Engineer: The target is large ribosomal subunit protein uL30 from the Terrabacteria group, possibly just one domain of it: MSSLRITYKKSIIGYSHDQKATVRSLGLRKLNQMVVHPDSPSLRGMLFKVRHLVTFEEVADVAPTPPQNEDADNETSRVAPA

The starting antibody Fv has a heavy chain (HC) and a light chain (LC), each numbered sequentially: VH: QVQLVQSGAEVKKPGSSVKVSCKASGYTFTYYMIHWVRQAPGQGLEWIGYIFPSDGDTEYNQKFKDKATITADESTNTAYMELSSLRSEDTAVYYCARAGLAFDYWGQGTLVTVSS VL: DIQMTQSPSTLSASVGDRVTITCSASSSILIVHWYQQKPGKAPKLLIYTTDNLQSGVPARFSGSGSGTEFTLTISSLQPDDFATYYCHQHASDPDTFGQGTKVEVK

This is the structural model for those sequences.
């Protein structure tokens, strides 16, 4: 099953209380923070609500080897595979 | 396998300090926050604070702001929490946890006992 | 601060019982997470985002709720389920947990 890697891209300052609560419920506290969680309809609903504040990409659940060296997401700071 | 391994139990005297370690493996350390949670004997869970290892940024529960100091060392994939000016009411198990949407991986806990 | 209040604090049950634990938030929140803890062990994530089972968690566990009221349900209690359960909000600093619900053998 796939997971989503979610990146906090835009400050919530000046946005609705509901949108602020959604970003924080995703576990995002600081700009450029990333979280990874299993894909689900409820997660997708939250991401849609705040689609202008975050980005996300699908990632595979993988052993620590091959995909780590691949097309790292370029949209945020340097992502180091483990 | 994501794993968080904490340092061993400590017995301390009042007024001293202790530094608990939390070594992470199996994921990219700098992309996830590490949270610290305590549990006093027979009590529930109480949030202490977190660190974002990539930039060292921290936030603390106001209750612990003058008690706890959270740090991280990227070169060893290890987070630390130092507790200062220990008192008997600081006796508890201290957990580190990785934060995604929830606290999905926890360390095994470190018992800190403060007694004269 | 958002207070999380669980009910009941202690619940006596038998294997096979349907168990329901309630978590009330002091103000409206979008989601909660649920953890199981056994004596001497770290908490273990059971349910994230209100109703999603963590990998490896048995299907007899389920979650629901919205706003200020959330529930954890065990459809048919098993011997492995005697433990303490905590709800958790991760939406507002400080993070807060319910006080716990101990499920013990009747």
């Amino acid at each position: 099953m796939s997971s989503l890697r979610i990146t906090y891209k835009k400050s919530i300052i000046g946005y609705s209380h509901d949108q602020k609560a959604t970003v924080r419920s995703l576990g995002l506290r600081k700009l450029n923070q990333m979280v990874v969680h299993p894909d689900s309809p409820s997660l997708r609903g939250m991401l849609f609500k705040v689609r202008h504040l975050v980005t996300f990409e699908e990632v595979a659940d993988v052993a620590p080897t091959p995909p780590q060296n691949e097309d790292a997401d370029n949209e945020t700071s340097r992502v180091a595979p483990a | 396998q994501v794993q968080l391994v904490q340092s061993g139990a400590e017995v301390k005297k009042p007024g001293s300090s202790v530094k608990v370690s939390c070594k992470a493996s199996g994921y990219t350390f700098t992309y996830y926050m590490i949270h610290w949670v305590r549990q006093a004997p027979g009590q529930g869970l109480e949030w202490i604070g977190y660190i974002f290892p990539s930039d060292g940024d921290t936030e603390y529960n106001q209750k612990f702001k003058d008690k706890a100091t959270i740090t991280a060392d990227e070169s060893t994939n290890t987070a630390y929490m130092e507790l200062s000016s220990l008192r008997s009411e600081d006796t508890a198990v201290y957990y580190c946890a990785r934060a995604g949407l929830a606290f999905d991986y926890w360390g095994q806990g470190t018992l800190v006992t403060v007694s004269s | 601060d958002i207070q999380m209040t669980q009910s009941p604090s202690t619940l006596s049950a038998s294997v096979g019982d349907r168990v329901t634990i309630t978590c009330s938030a002091s103000s409206s929140i979008l989601i909660v997470h649920w953890y199981q803890q056994k004596p001497g062990k770290a908490p273990k994530l059971l349910i994230y985002t209100t109703d999603n089972l963590q990998s490896g968690v048995p299907a007899r566990f389920s979650g629901s709720g919205s706003g200020t009221e959330f529930t954890l349900t065990i459809s048919s209690l098993q011997p492995d389920d005697f433990a303490t359960y905590y709800c958790h909000q991760h939406a507002s600093d400080p993070d807060t947990f319910g006080q716990g619900t101990k499920v013990e053998v009747k």

Analyst: All the structures and binding outcomes here are computed predictions, and none is an assay measurement.

Engineer: What does LC H90D, in CDR-L3, do?

Analyst: It ranks worse than the starting design. LC His90 hydrogen-bonds to target Arg29, including through its backbone, while the mutant has no reliably placed complex. Aspartate might look like a natural partner for arginine, but it is shorter than histidine and lacks the ring, so shape may matter more than charge here.

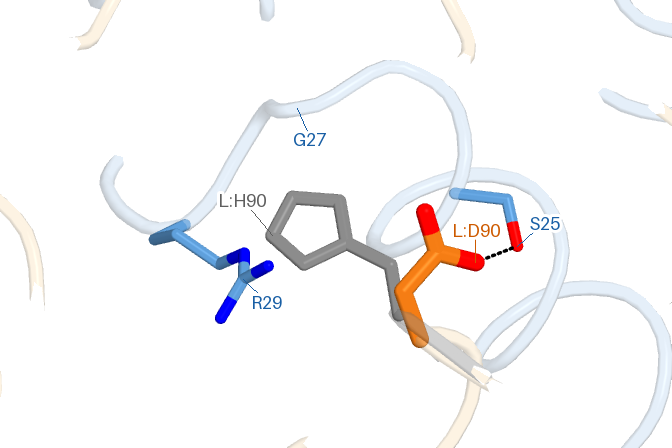
LC H90D is shown near target Ser25, Gly27 and Arg29, with the old side chain gray, the new one orange and target residues blue. These views use one predicted model apiece and draw its polar contacts as dashes; only those that persist from model to model count as bonds in the text.

Engineer: How about HC M33D + LC H90W + LC A91D?

Analyst: That combination is expected to hurt. In the parent sequence, HC Met33 in CDR-H1 rests against target Arg29, Lys30 and Gln33, LC His90 bonds to target Arg29, and LC Ala91 lies against target Ser25. The mutant's binding arrangement is uncertain. Burying new charges or fitting in a bulky indole could each be costly, and the effects cannot be separated.

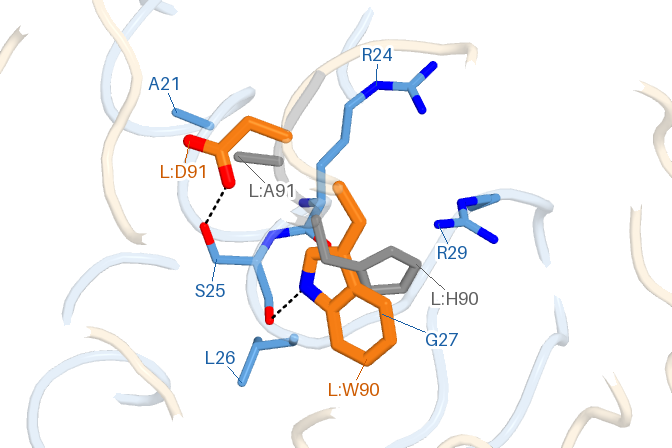
LC H90W + LC A91D are shown with target Ala21, Arg24, Ser25, Leu26, Gly27 and Arg29.

Engineer: And HC F52L, in CDR-H2?

Analyst: Computed binding is essentially unchanged. Leucine sits against target Gln33 as phenylalanine does, and HC Tyr31 picks up a hydrogen bond to target Arg5. An aliphatic side chain seems able to supply this packing too, but with no advantage, HC Phe52 stays.

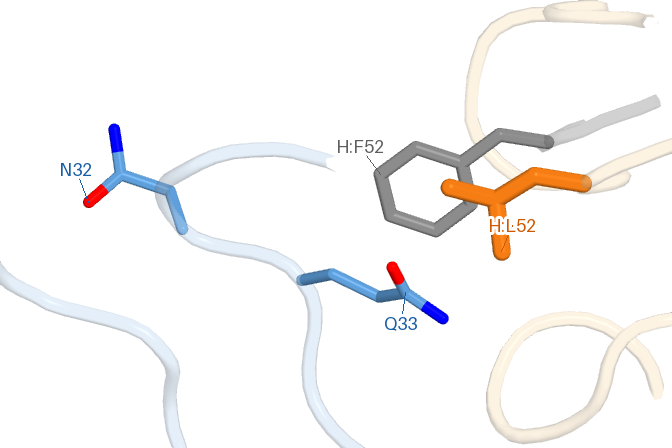
HC F52L appears beside target Asn32 and Gln33.

Engineer: What happens with HC Y31I, in CDR-H1?

Analyst: It ranks about level with the parent sequence. The tyrosine packs against target Met34, which isoleucine only grazes, and LC Leu30 loses its contact with target Ala21. Those losses apparently cost little in this pose. The tyrosine is retained.

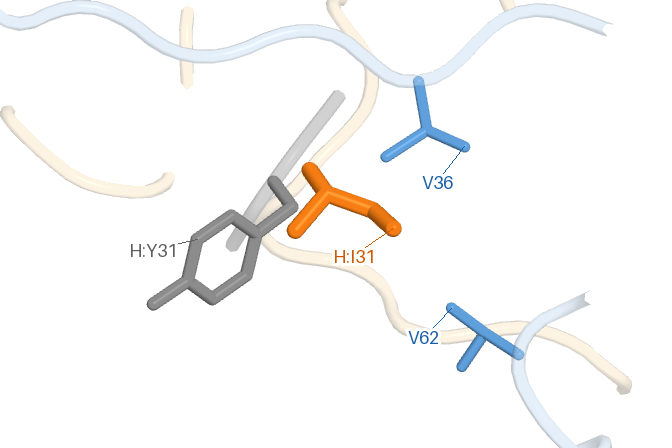
HC Y31I is shown with target Val36 and Val62, with the old binder laid onto the new pose.

Engineer: What about LC D51S, in CDR-L2?

Analyst: This substitution is predicted to boost binding, and the mutant becomes the parent sequence. LC Asp51 only brushes target Ser42, and the serine replacing it has no lasting target contact. The pose shifts, however, so that HC Tyr31 gains packing against target Arg5 and Val36, and HC Phe52 against target Val35. Removing a carboxylate with no charged partner may let the antibody settle better onto the target's strands, though the local contacts do not establish that.

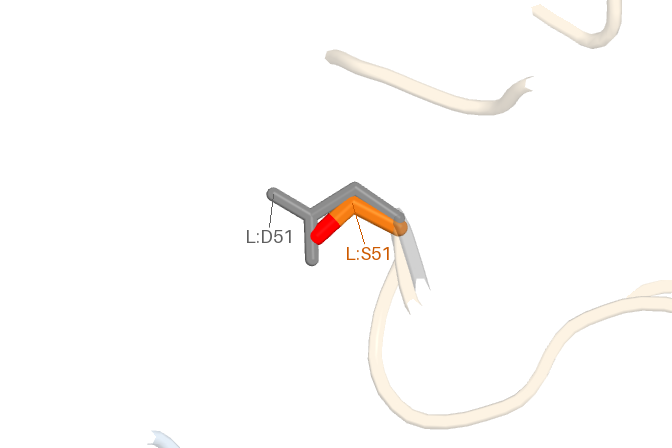
LC D51S is shown with the old binder laid onto the new pose and no target residue close enough to draw.

Engineer: How does HC F52R + HC L101H + LC A91L fare?

Analyst: Computed binding goes down sharply. In the parent sequence, HC Phe52 covers target Gln33 and Val35, and HC Leu101 in CDR-H3 meets target Leu26 and His37. LC Ala91 packs against target Ser25 and makes a backbone hydrogen bond with target Arg24. No dependable pose emerges for the mutant. Making two hydrophobic contact residues polar while enlarging a small one could disrupt the fit in several ways, so no single substitution takes the blame.

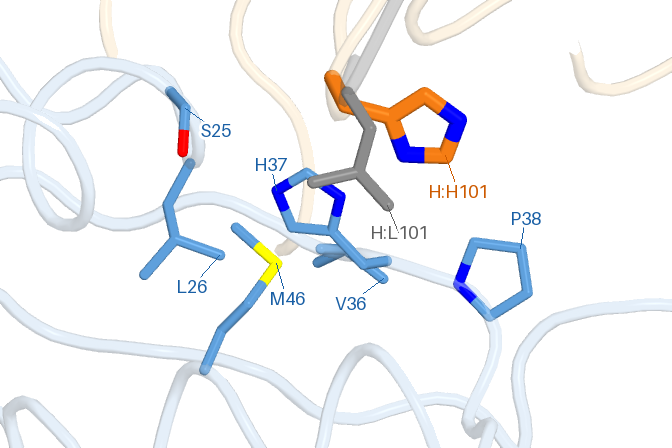
HC L101H is drawn among target Ser25, Leu26, Val36, His37, Pro38 and Met46.

Engineer: And LC D93F, in CDR-L3?

Analyst: It ranks lower, so it is not carried forward. LC Asp93, which forms a salt bridge with target Arg29 in the starting design, only skims target Arg24 in the current parent sequence. Phenylalanine finds no steady partner, and LC Ala91 loses its backbone hydrogen bond with target Arg24. In this setting, the ring seems to disturb the loop without adding useful packing.

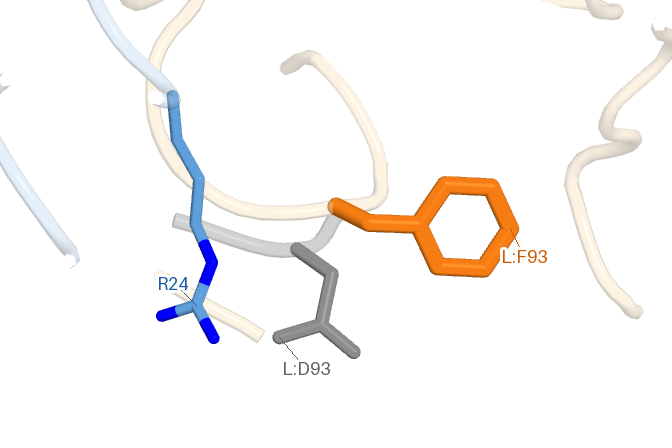
LC D93F is shown alongside target Arg24.

Engineer: What does HC M33T do?

Analyst: It is predicted to diminish binding. HC Met33 now lies against target Gly27, in a loop, and with threonine the complex cannot be placed with confidence. A short, beta-branched side chain may lack the reach and flexibility that let methionine follow this surface.

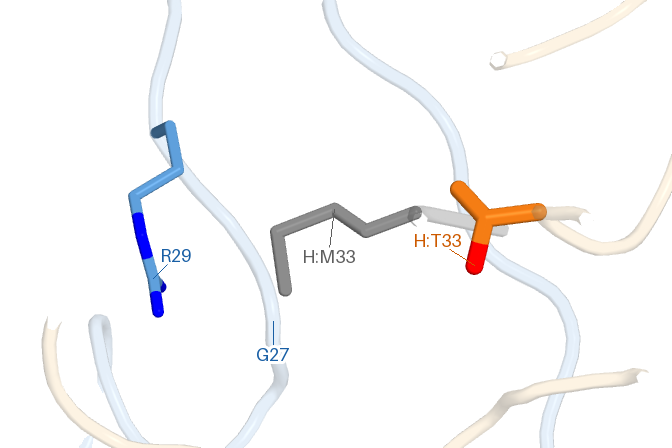
HC M33T is shown with target Gly27 and Arg29.

Engineer: How about HC Y105H, in CDR-H3?

Analyst: The ranking hardly moves, and the parent sequence stays. Neither tyrosine nor histidine is in stable contact with the target. The pose does shift, with HC Tyr31 losing its packing against target Arg5 and LC Ala91 against target Ser25. The contacts do not explain why that costs so little.

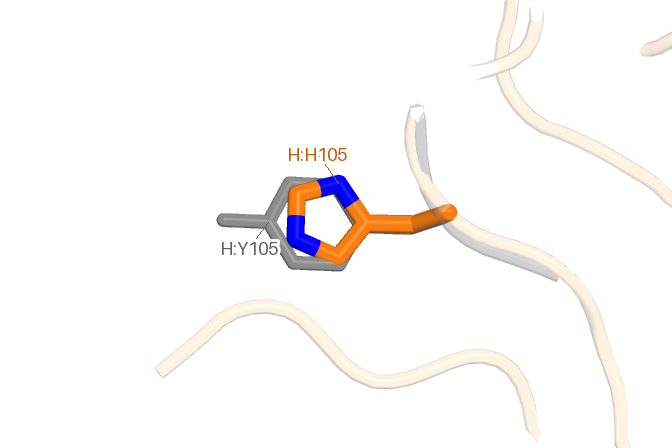
HC Y105H is shown with the old binder laid onto the new pose and no target residue near enough to include.

Engineer: What comes of HC A99L + LC I31L + LC D93F?

Analyst: Computed binding goes up by a large margin, making this the new parent sequence. In CDR-H3, HC Ala99 has no steady target contact, whereas leucine just reaches target Gly27. In CDR-L1, LC Ile31 lightly touches target Ser25 and Met46, and leucine keeps only the light touch on Ser25. LC Phe93 packs against target Arg24, which the aspartate merely skims.

The pose shifts as well. HC Glu59 gains a salt bridge with target Arg24, and LC His90 gains packing against target Ser25 while LC Ala91 loses it.

Engineer: Why does LC D93F behave differently here?

Analyst: Probably because the new pose gives the ring a partner. Arginine offers a long aliphatic stem and a flat charged tip, so it can lie against an aromatic ring while pairing with a carboxylate. Since LC D93F alone ranks lower, one or both leucines seem necessary, but the credit belongs to the set.

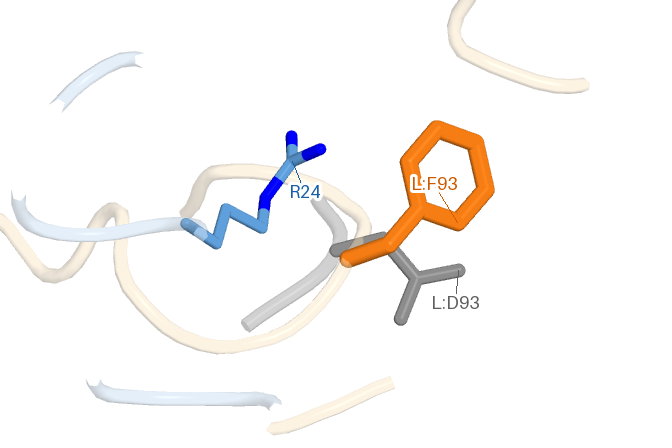
LC D93F is drawn next to target Arg24.

Engineer: What about HC M33Y + LC H90N + LC A91F?

Analyst: It ranks far worse. In the parent sequence, HC Met33 grazes target Gly27, Leu28 and Arg29. LC His90 packs against target Arg24 and Ser25 and hydrogen-bonds with the Arg24 backbone, while LC Ala91 rests against target Ala21. The mutant yields no trustworthy pose. The added rings may crowd the interface, and asparagine may not replace the histidine's packing, but none is examined alone.

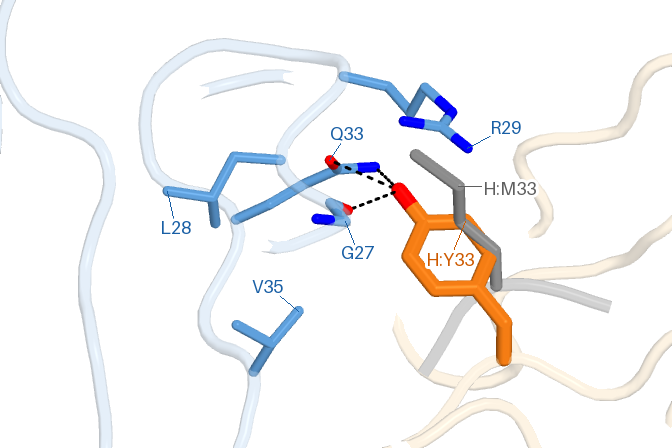
HC M33Y is shown with target Gly27, Leu28, Arg29, Gln33 and Val35.

Engineer: And LC A91R by itself?

Analyst: It is expected to hurt a great deal. The alanine sits against target Ala21 on a helix, and with arginine the docking becomes uncertain. A long cationic side chain probably has too little room there and may also be repelled by target Arg24. Limited space would also fit the lower-ranked combinations carrying aspartate, leucine or phenylalanine at this position.

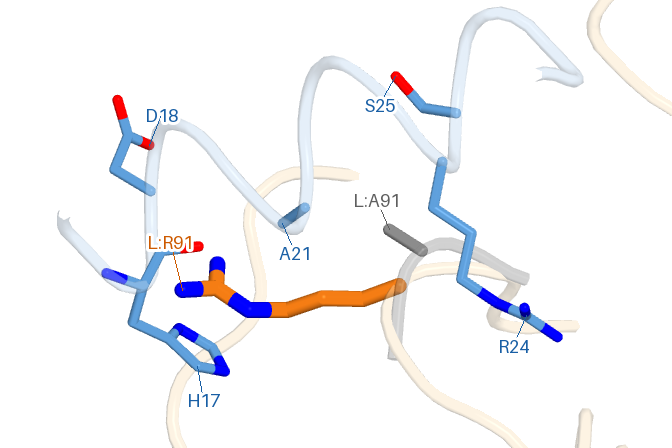
LC A91R is shown with target His17, Asp18, Ala21, Arg24 and Ser25, with the mutant laid onto the earlier design's pose.

Engineer: What does HC Y31E do?

Analyst: Computed binding goes down steeply. HC Tyr31 now hydrogen-bonds to target Arg5 and packs against target Arg5, Met34 and Val36, whereas the glutamate mutant has no well-defined placement. Glutamate could in principle pair with the arginine, but it would bring a charge against methionine and valine. Isoleucine is tolerated in the starting design, which suggests that hydrophobic coverage matters here, although the parent sequences differ.

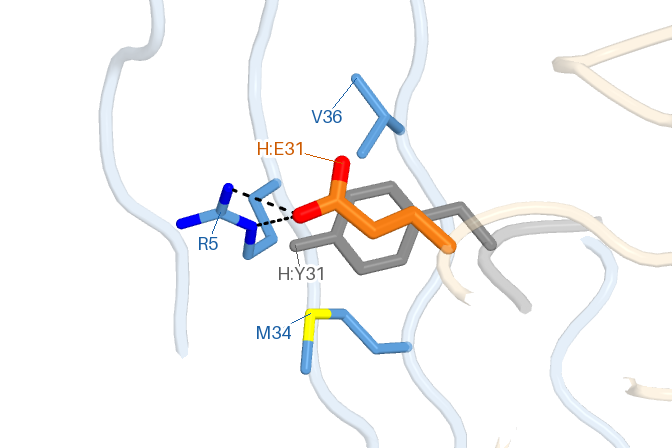
HC Y31E appears with target Arg5, Met34 and Val36.

Engineer: How about HC Y50G, in CDR-H2?

Analyst: This mutant ranks higher and takes over as the parent sequence. HC Tyr50 packs against target Arg29, while glycine makes no sustained contact. The pose shifts, and HC Asp57 loses its salt bridge with target Lys30. These losses do not account for the improvement. Removing the ring might leave more room around target Arg24 and Arg29, but that is only an inference.

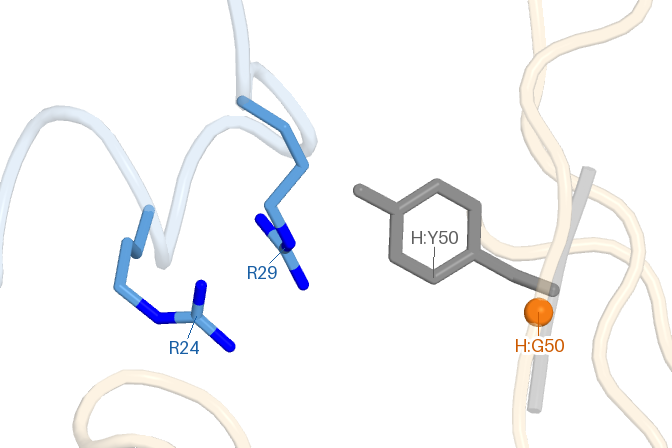
HC Y50G is shown near target Arg24 and Arg29.

Engineer: And HC Y32L + HC L101F + LC F93L?

Analyst: The set is predicted to diminish binding greatly. HC Tyr32 in CDR-H1 packs against target Val36 and hydrogen-bonds to its backbone, but leucine only brushes target Val35. HC Phe101 keeps the leucine's contact with target His37 and trades target Leu26 for Leu43. LC Leu93 still lies against target Arg24.

As the pose shifts, LC His90 gains a hydrogen bond to the backbone of target Arg24, and LC Asp95 a salt bridge with that residue. HC Tyr31, however, loses both its hydrogen bond and its packing with target Arg5. A weaker hold on the strands may outweigh the gains, though no substitution is isolated.

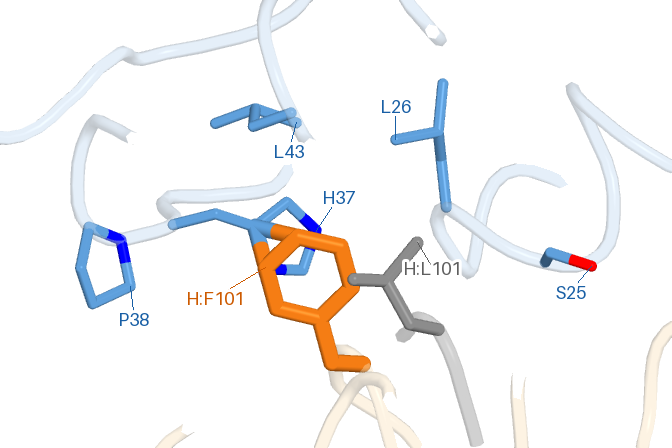
HC L101F is drawn among target Ser25, Leu26, His37, Pro38 and Leu43.

Engineer: Which design ranks best overall?

Analyst: The one carrying HC Y50G + HC A99L + LC I31L + LC D51S + LC D93F. It ranks far higher than the starting design and has a confidently predicted interface: VH: QVQLVQSGAEVKKPGSSVKVSCKASGYTFTYYMIHWVRQAPGQGLEWIGGIFPSDGDTEYNQKFKDKATITADESTNTAYMELSSLRSEDTAVYYCARLGLAFDYWGQGTLVTVSS VL: DIQMTQSPSTLSASVGDRVTITCSASSSILLVHWYQQKPGKAPKLLIYTTSNLQSGVPARFSGSGSGTEFTLTISSLQPDDFATYYCHQHASFPDTFGQGTKVEVK

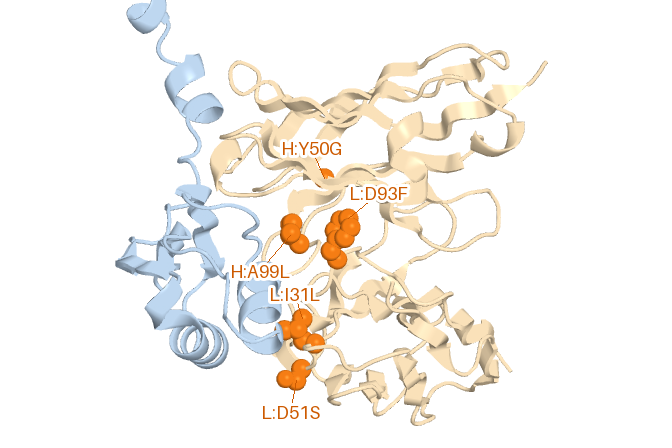
The whole final complex is shown with the target pale blue, the binder pale orange and side chains that differ from the start as orange spheres.

Engineer: What does this target want from a binder?

Analyst: On the target's strands, the predictions favor hydrophobic coverage with well-placed hydrogen bonds. HC Tyr31 covers target Arg5, Met34 and Val36 and bonds to Arg5, while HC Tyr32 bonds to the backbone of target Val36. HC Phe52 packs against target Gln33 and Val35, with HC Asp55 bonding to that glutamine, and HC Leu101 spans target Leu26 and His37.

Along the helix, they favor compact packing. LC Leu30 meets target Ala21 and Thr22, LC Leu31 and LC His90 meet target Ser25, and the small LC Ala91 fits against target Ala21. Target Arg24 takes backbone hydrogen bonds involving LC His90 and LC Ala91, along with packing from LC Phe93, whose ring is favored only in the company of HC A99L + LC I31L. The acidic HC Glu59 pairs with target Arg24 and Arg29, and the flexible HC Met33 lies against that second arginine.

The predictions also prefer glycine to tyrosine at HC 50 and serine to aspartate at LC 51, although neither replacement holds the target directly. They disfavor threonine at HC 33, a large charged side chain at LC 91, and acids at HC 31 or LC 90, even with a target arginine close by.